# A minibinder for a transcriptional repressor from Alphaproteobacteria

Target sequence: MIKTQKHAAPELTEKQNLVMETLTKAERPLGAYSILDALRDDGFRAPLQVYRTLDQLITLGMVHRLESLNAYTVCQLDNCGTKNSQNASFVICERCGLVEELAHSNVEDTVSLLLTNFDFRPTKTAIEIRGFCAACQS

Starting binder sequence: SAEERLMYRVYVEGTALKRRLRAQGAGEEEFKRIMRAFLRRMLKQMPGATDAYIAARTEEQLAELEQ

Predicted structure:
Amino acid sequence: MIKTQKHAAPELTEKQNLVMETLTKAERPLGAYSILDALRDDGFRAPLQVYRTLDQLITLGMVHRLESLNAYTVCQLDNCGTKNSQNASFVICERCGLVEELAHSNVEDTVSLLLTNFDFRPTKTAIEIRGFCAACQS
Amino acid sequence: SAEERLMYRVYVEGTALKRRLRAQGAGEEEFKRIMRAFLRRMLKQMPGATDAYIAARTEEQLAELEQ
Repeated sequence: MIKTQKHAAPELTEKQNLVMETLTKAERPLGAYSILDALRDDGFRAPLQVYRTLDQLITLGMVHRLESLNAYTVCQLDNCGTKNSQNASFVICERCGLVEELAHSNVEDTVSLLLTNFDFRPTKTAIEIRGFCAACQS
Repeated sequence: SAEERLMYRVYVEGTALKRRLRAQGAGEEEFKRIMRAFLRRMLKQMPGATDAYIAARTEEQLAELEQ
């Protein structure tokens, strides 16, 4: 049988796919130990295995780390895999836990303004804004 | 948790140390000696860790960082 259409093969290893599936199903940020617990029977037995896999996914632009939560989430923007994956900005609701990613262009413009008159070239920017979402403000 | 934050630091700092040792051409015996010393120092910070726990976890984490 001759293939008449070329499909992009999955670029992810088995472990990378498992972590992505776990994060996608959770629909909320998960810490490395929650991921490890979910994948214990799938070849993950140590937290460093999870961290290595997450770091690979972050490098690929598919996952972001939330420093304030010590947790990870799937990238929600349309072109995450085609841009610098090290720049990520989020709002985090302190009441319900909602996490939403801010648009890259707004972040880049804001960082440029903050660095006005600074002789500094940023290589990684992370912005996390804690507060209350619309539903939790009343 | 404190344990989760510590193990994240073990990963980040351990990976950086591994990369420096490999770039310097460290032999396997020297690599393991230096990595074990690093891991023991980090794991001593684990609340309630005994010497036996630290020794066992050091070997576990060394195996993971060697990859």

All structures and outcomes described here come from computation, and none has been measured in an experiment.

## E4L+R5K

The first variant, E4L+R5K, is predicted to bind far worse than the starting design, which remains the incumbent. In that design, E4 on binder helix 1 lies against target Y33 and hydrogen-bonds to the backbone of target A32 and Y33. Leucine cannot accept those bonds. R5 rests on target N70, close to the like charge of target R65, and lysine keeps that positive charge. The variant has no reliable modelled position on the target, but chemistry makes E4L the likelier cause.

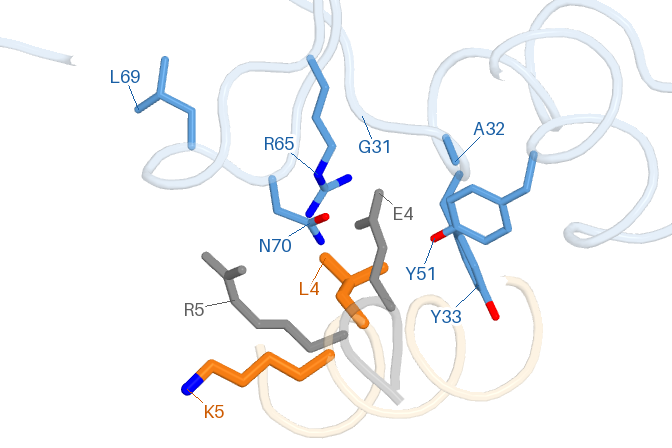
E4L+R5K overlaid on the earlier design's pose near target A32, Y33, R65 and N70, with old side chains in gray, new ones in orange and target residues in blue. Each close-up shows one of several predicted models, with close polar atoms joined by dashes; the text counts only contacts that most of the models share.

## Y8M+Q67L

The calculation strongly disfavors Y8M+Q67L. In the incumbent, Y8 on helix 1 sits against target Y51 and R65, while Q67 at the binder's C-terminus touches and hydrogen-bonds to target R52. The changes remove an aromatic ring and a polar amide, both good partners for arginine. No dependable complex emerges, so either loss could be responsible.

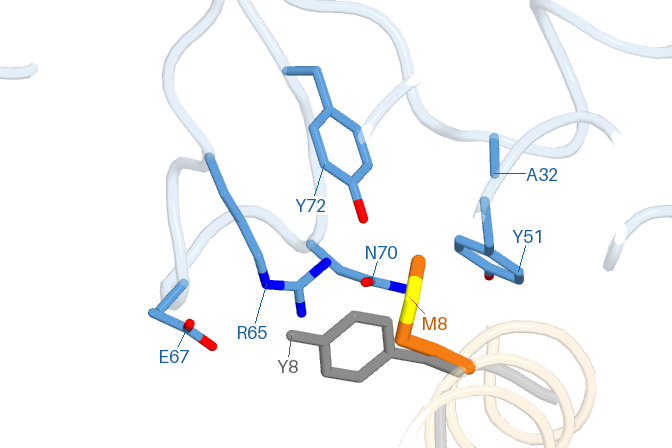
Y8M superimposed on the earlier design's pose, with target Y51, R65 and N70 nearby.

## R57N

R57N is predicted to bind better and becomes the incumbent. R57 on binder helix 3 only grazes target P47, and N57 has no persistent contact with the target, so no new interaction accounts for the gain. Removing a long, positively charged side chain may help beside a target surface that carries arginines of its own.

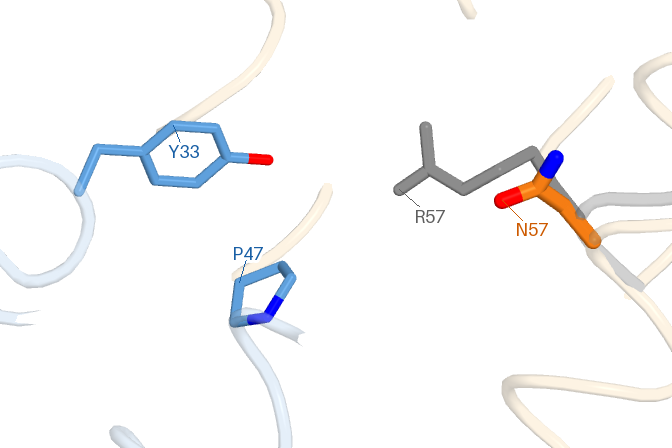
R57N shown with target Y33 and P47.

## E4L+E64H

With E4L+E64H, predicted binding is far worse. Leucine again removes the side-chain hydrogen bonds from binder position 4 to the target backbone. E64 on helix 3 lies against target L48 and Q49 and forms a salt bridge with target R52, which a mostly neutral histidine would not replace. The variant cannot be placed with confidence. Both variants containing E4L behave this way, although neither tests it alone.

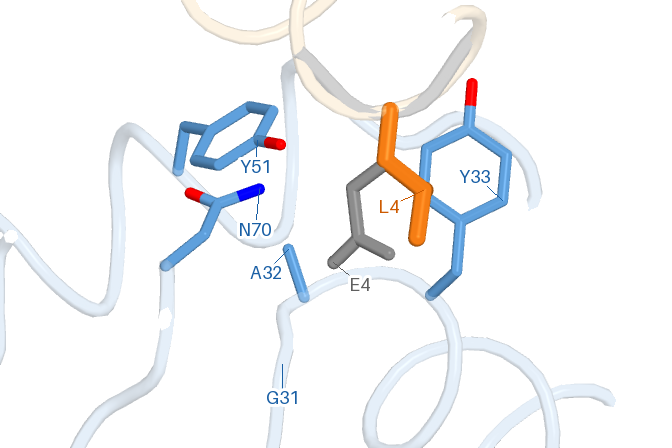
E4L overlaid on the earlier design's pose beside target G31, A32, Y33 and Y51.

## Y11N+Q61N

Y11N+Q61N is disfavored by the calculation. Y11 on helix 1 reaches across target L48, Y51, R52 and D55, hydrogen-bonding to D55. N11 keeps that bond and still touches L48 and Y51, but no longer packs against R52 or D55. On helix 3, N61 contacts target L48 as Q61 does, while the bond from the E64 backbone to target R52 disappears. The pattern suggests that the breadth of the tyrosine ring matters beyond its hydrogen bond, though Q61N may contribute.

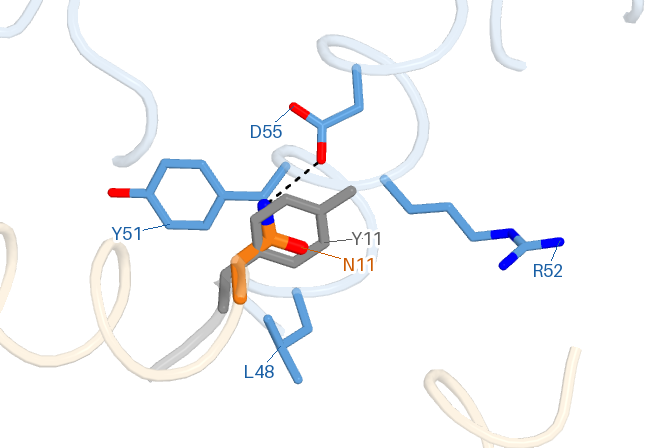
Y11N among target L48, Y51, R52 and D55.

## R5W+Y53F

The calculation favors R5W+Y53F, and both changes are carried forward. In the incumbent, binder R5 just brushes target N70, whereas W5 lies against both S68 and N70. Neighbouring E4 gains contact with target G31 and a bond from its own backbone to target N70. Position 53 on helix 3 makes no lasting target contact with either ring. Tryptophan plausibly helps by covering more surface and removing a positive charge near target R65, but its effect is not separated from that of Y53F.

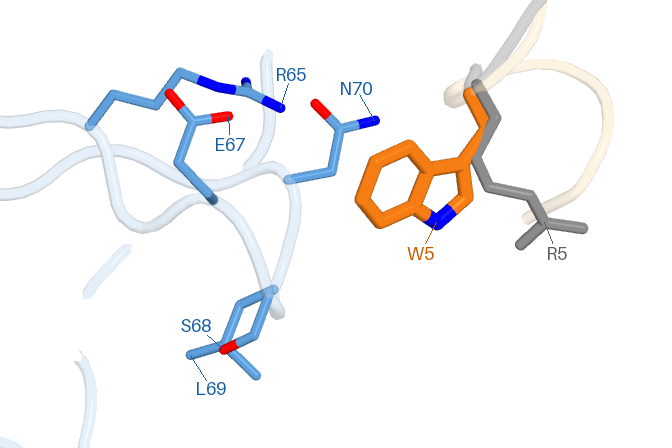
R5W beside target R65, S68, L69 and N70.

## V10S

V10S is predicted to bind far worse than the incumbent. V10 on helix 1 touches target L48, while the smaller, polar serine makes no sustained target contact. Binder Y11 also loses its packing against target R52. This change is tested alone, so the penalty belongs to position 10. Valine probably supplies nonpolar cover for L48 and helps support the neighbouring tyrosine.

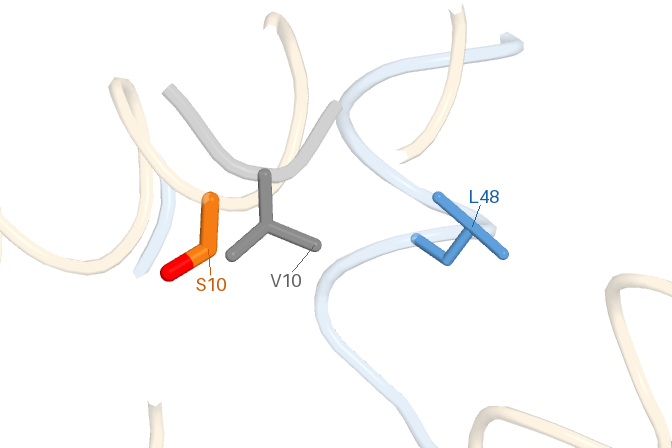
V10S next to target L48.

## E4D+Y8F

E4D+Y8F is heavily disfavored by the calculation. The shorter D4 keeps its hydrogen bond to the backbone of target Y33 but loses the one to A32. F8 still sits against target Y51 and R65, but lacks the hydroxyl with which Y8 bonds to R65 in this incumbent. Binder W5 also loses target S68. New contacts from binder M7 and Q61 to target L48 do not compensate. These conservative changes suggest that exact reach and polar groups matter here, without showing which matters more.

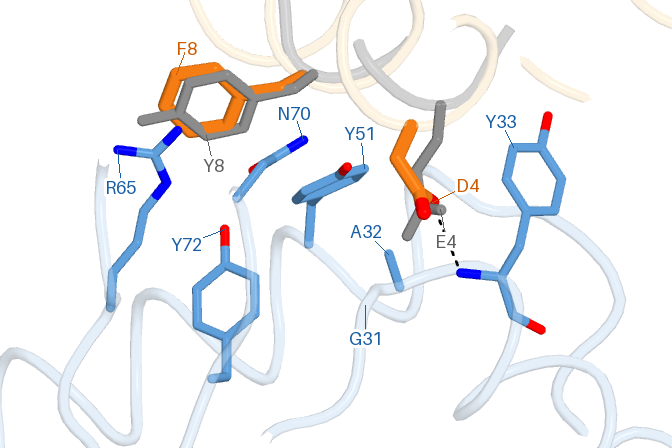
E4D+Y8F with target A32, Y33, Y51 and R65 among the surrounding residues.

## E3F+E4D+L65E

Predicted binding falls sharply with E3F+E4D+L65E. On helix 1, F3 packs against target Y33, which E3 only skims in this incumbent, but D4 misses the bond to the target A32 backbone and the contact with G31. On helix 3, E65 gives up the leucine's packing against target L48 and hardly reaches target R52.

The contacts rearrange more widely too. Binder M7, F53 and N57 pick up interactions around target P47 and L48, while V10 loses L48 and E64 loses L48 and Q49. Both the shortened acid and a charge in place of nonpolar packing are plausible causes.

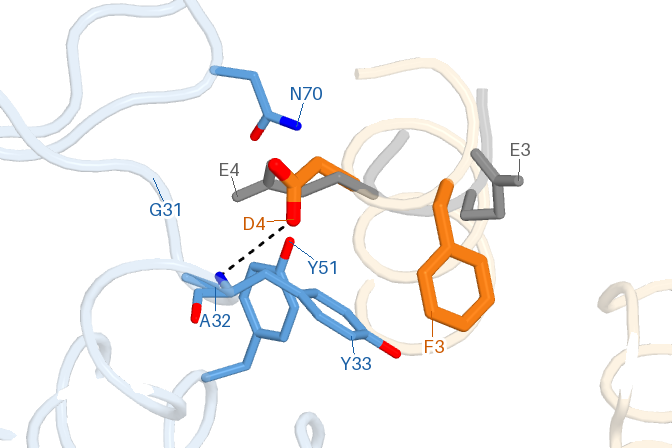
E4D and E3F near target G31, A32 and Y33.

## R36F+L39I+Q61I

R36F+L39I+Q61I is favored by the calculation and becomes the incumbent. Positions 36 and 39 on binder helix 2 have no regular target contact before or after. I61 touches target L48 more lightly than Q61 does, and V10 loses its packing on that residue as well. The contacts therefore do not explain the gain. The more hydrophobic side chains may improve the binder's own packing, but no single change can be credited. The V10 contact with L48 also appears dispensable here, so its loss may be only part of the V10S penalty.

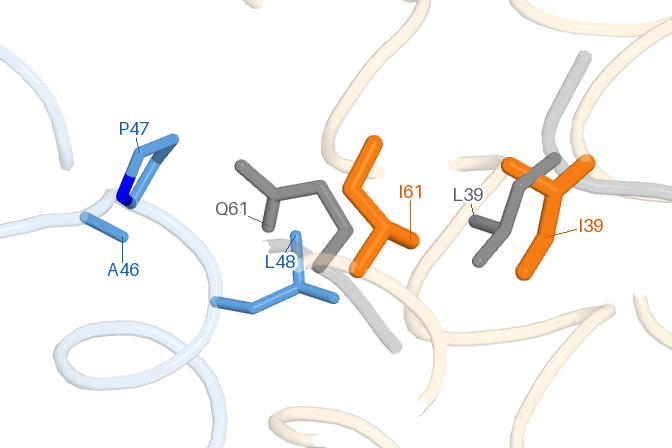
Q61I and L39I shown with target A46, P47 and L48.

## E3K+E64F

The variant E3K+E64F is predicted to bind worse. K3 still touches target Y33 but loses the hydrogen bond that E3 makes in this incumbent. F64 keeps the contacts with target L48 and Q49 and the backbone bond to R52, and trades the salt bridge with R52 for packing against it. Binder I61 gains packing on target L48, while Q67 loses R52. Extra nonpolar contact seems a poor exchange for the acidic groups at these positions.

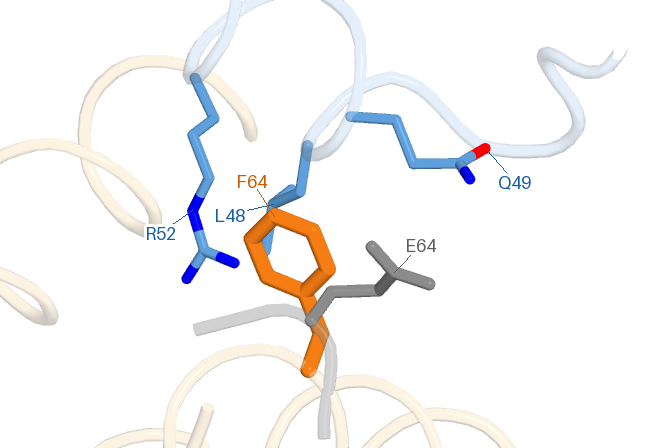
E64F beside target L48, Q49 and R52.

## K18L+K32R

K18L+K32R leaves predicted binding about the same, and the incumbent stays. Neither position 18 on helix 1 nor position 32 on helix 2 engages the target, before or after. The model does lose the salt bridge from binder E64 to target R52, along with Q67's packing there. Losing these at little cost cautions against attributing the earlier E64 outcomes to the salt bridge alone.

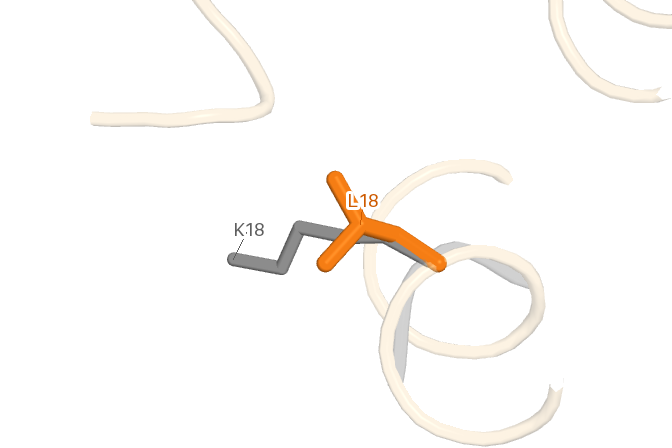
K18L, with no target residue close enough to be drawn.

## E3R+L65V

The calculation disfavors E3R+L65V by a wide margin. R3 loses the hydrogen bond to target Y33 and scarcely touches its ring. The shorter V65 has only marginal contact with target L48. Binder E64 gains target A46, while Q67 loses its packing on target R52. Contacts thus weaken on both binding helices. Valine may lack leucine's reach, and its branched side chain is less suited to a helix, but E3R could share the responsibility.

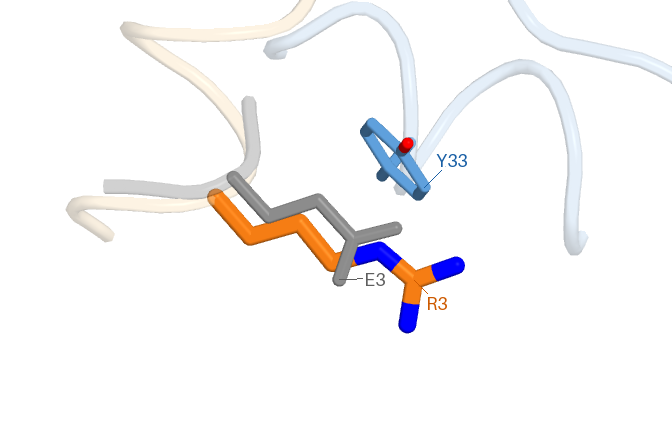
E3R next to target Y33.

## A63K

A63K makes no clear difference to predicted binding and is not kept. Although position 63 adjoins E64 on binder helix 3, neither alanine nor lysine holds a contact with the target. The side chain probably points into solvent, where added length and charge are easily accommodated.

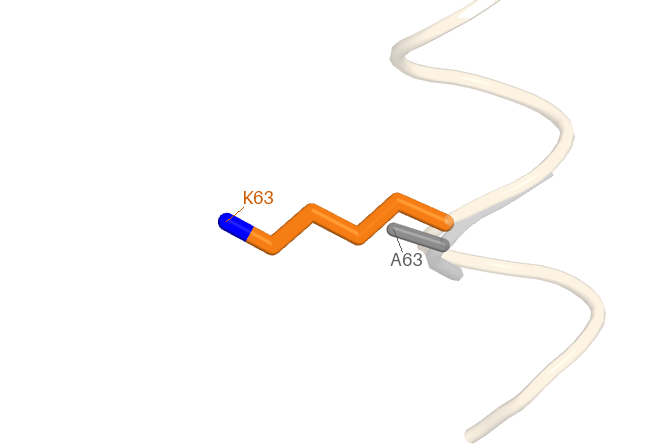
A63K, with no target residue within drawing range.

## K32R

K32R alone is neither favored nor disfavored by the calculation, so the incumbent is unchanged. The change preserves the positive charge at a helix 2 position that does not engage the target. Binder Q67 again loses its packing against target R52, suggesting that this terminal contact contributes little.

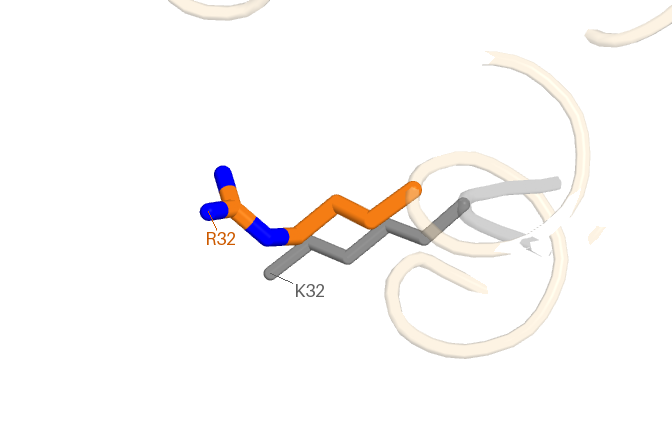
K32R, with no target residue near enough to appear.

## M7Y+Y11H

M7Y+Y11H is predicted to bind much worse. In the incumbent, M7 on helix 1 fits against target Y33 and P47, and Y11 spans target L48, Y51, R52 and D55. A rigid tyrosine may crowd the space occupied by flexible methionine, while histidine offers a smaller ring with less reach. The variant yields no trustworthy binding arrangement, so these explanations remain inferences from the incumbent.

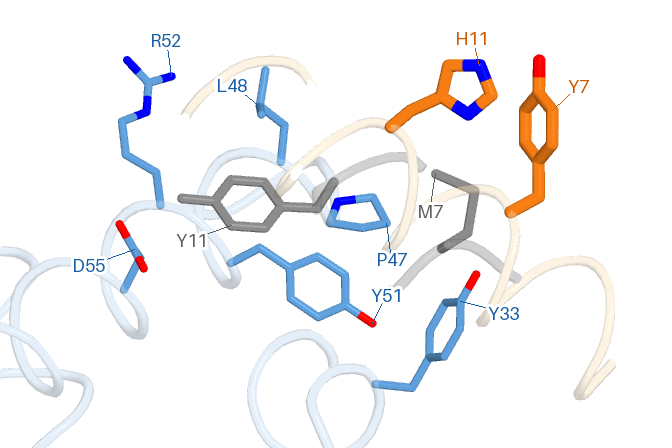
Y11H and M7Y superimposed on the earlier design's pose near target Y33, P47, L48, Y51, R52 and D55.

## R19E

The calculation disfavors R19E. Neither arginine nor glutamate at this helix 1 position stays in contact with the target, so the interface contacts offer no explanation. Reversing the charge may disturb interactions within the binder or alter longer-range electrostatics.

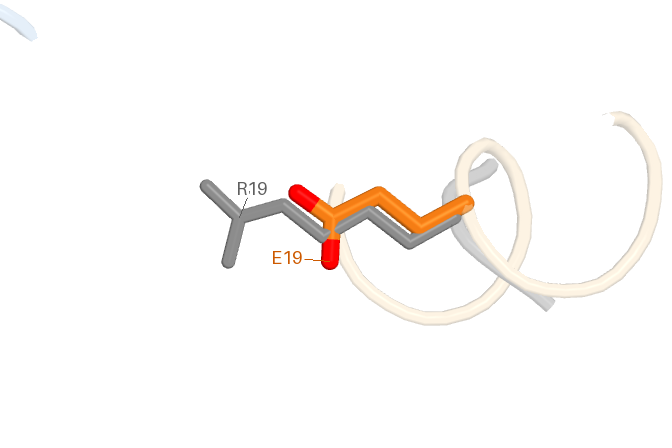
R19E, with no target residue close enough to show.

## K18L+R19E+L65F

For K18L+R19E+L65F, predicted binding is far below the incumbent's, and the complex cannot be modelled reliably. Of the original residues, only L65 contacts the target, at L48. K18L appeared earlier in a neutral variant, while R19E was disfavored alone. The larger penalty here suggests that the bulky phenylalanine adds a problem of its own.

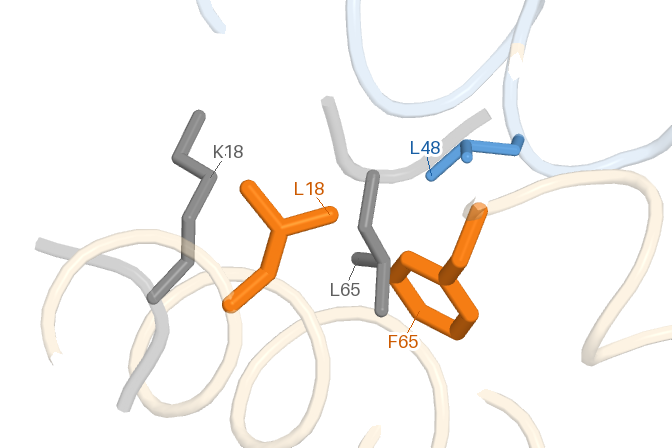
L65F and K18L overlaid on the earlier design's pose, with target L48.

## T15A+K18L+L65F

T15A+K18L+L65F is strongly disfavored by the calculation, again with no well-defined placement on the target. Binder T15, like K18, is a helix 1 residue without stable target contact. R19E is absent, which strengthens the suspicion that phenylalanine fits poorly where L65 meets target L48. L65F is never tested alone, however, and T15A may also matter.

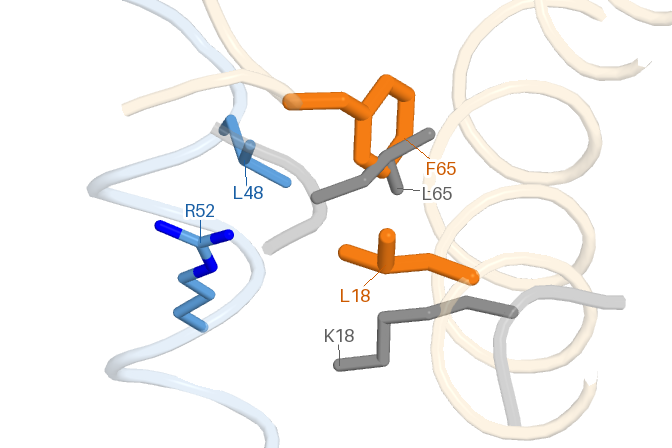
L65F and K18L superimposed on the earlier design's pose, with target L48 and R52.

## The resulting design

The best design overall carries R5W+R36F+L39I+Y53F+R57N+Q61I. It is predicted to bind far better than the starting design, and its interface is modelled with confidence.

Final binder sequence: SAEEWLMYRVYVEGTALKRRLRAQGAGEEEFKRIMFAFIRRMLKQMPGATDAFIAANTEEILAELEQ

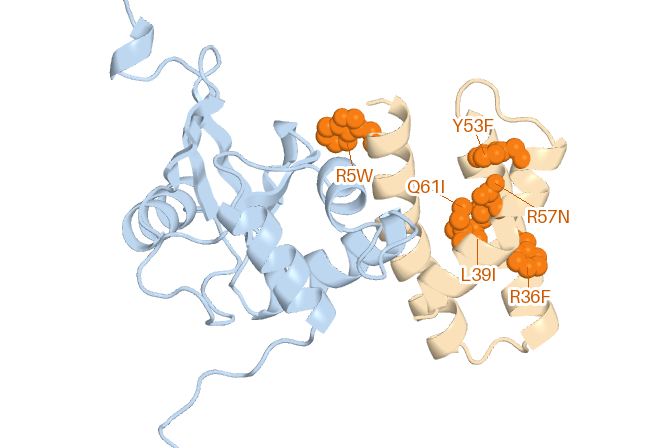
The whole final complex, with the target in pale blue, the binder in pale orange and side chains that differ from the start as orange spheres.

## What the predictions favor against this target

Binder helix 1 carries most of the modelled interface. The predictions favor glutamate at position 4, long enough to bond to the backbone of both target A32 and Y33, and glutamate at position 3 beside the Y33 ring. They favor tryptophan at position 5 against target S68 and N70, and flexible methionine at 7 against target Y33 and P47. Tyrosines at 8 and 11 combine broad packing with hydrogen bonds to target R65 and D55, respectively. Valine at 10 is clearly preferred to serine.

On helix 3, the predictions favor leucine at 65 against target L48, glutamate at 64 near target R52, and asparagine over arginine at 57. The hydrophobic set F36, I39 and I61 is favored as a group, while changes at binder positions 18, 32 and 63 can be tolerated.

The calculations argue against shortening or removing the acid at binder position 4, placing a positive charge at 3, trimming the tyrosines at 8 and 11, or making position 65 smaller, bulkier or charged. These preferences mostly rest on combined changes and are less certain than the isolated penalties for V10S and R19E, the second of which shows that a position away from the interface can still affect predicted binding.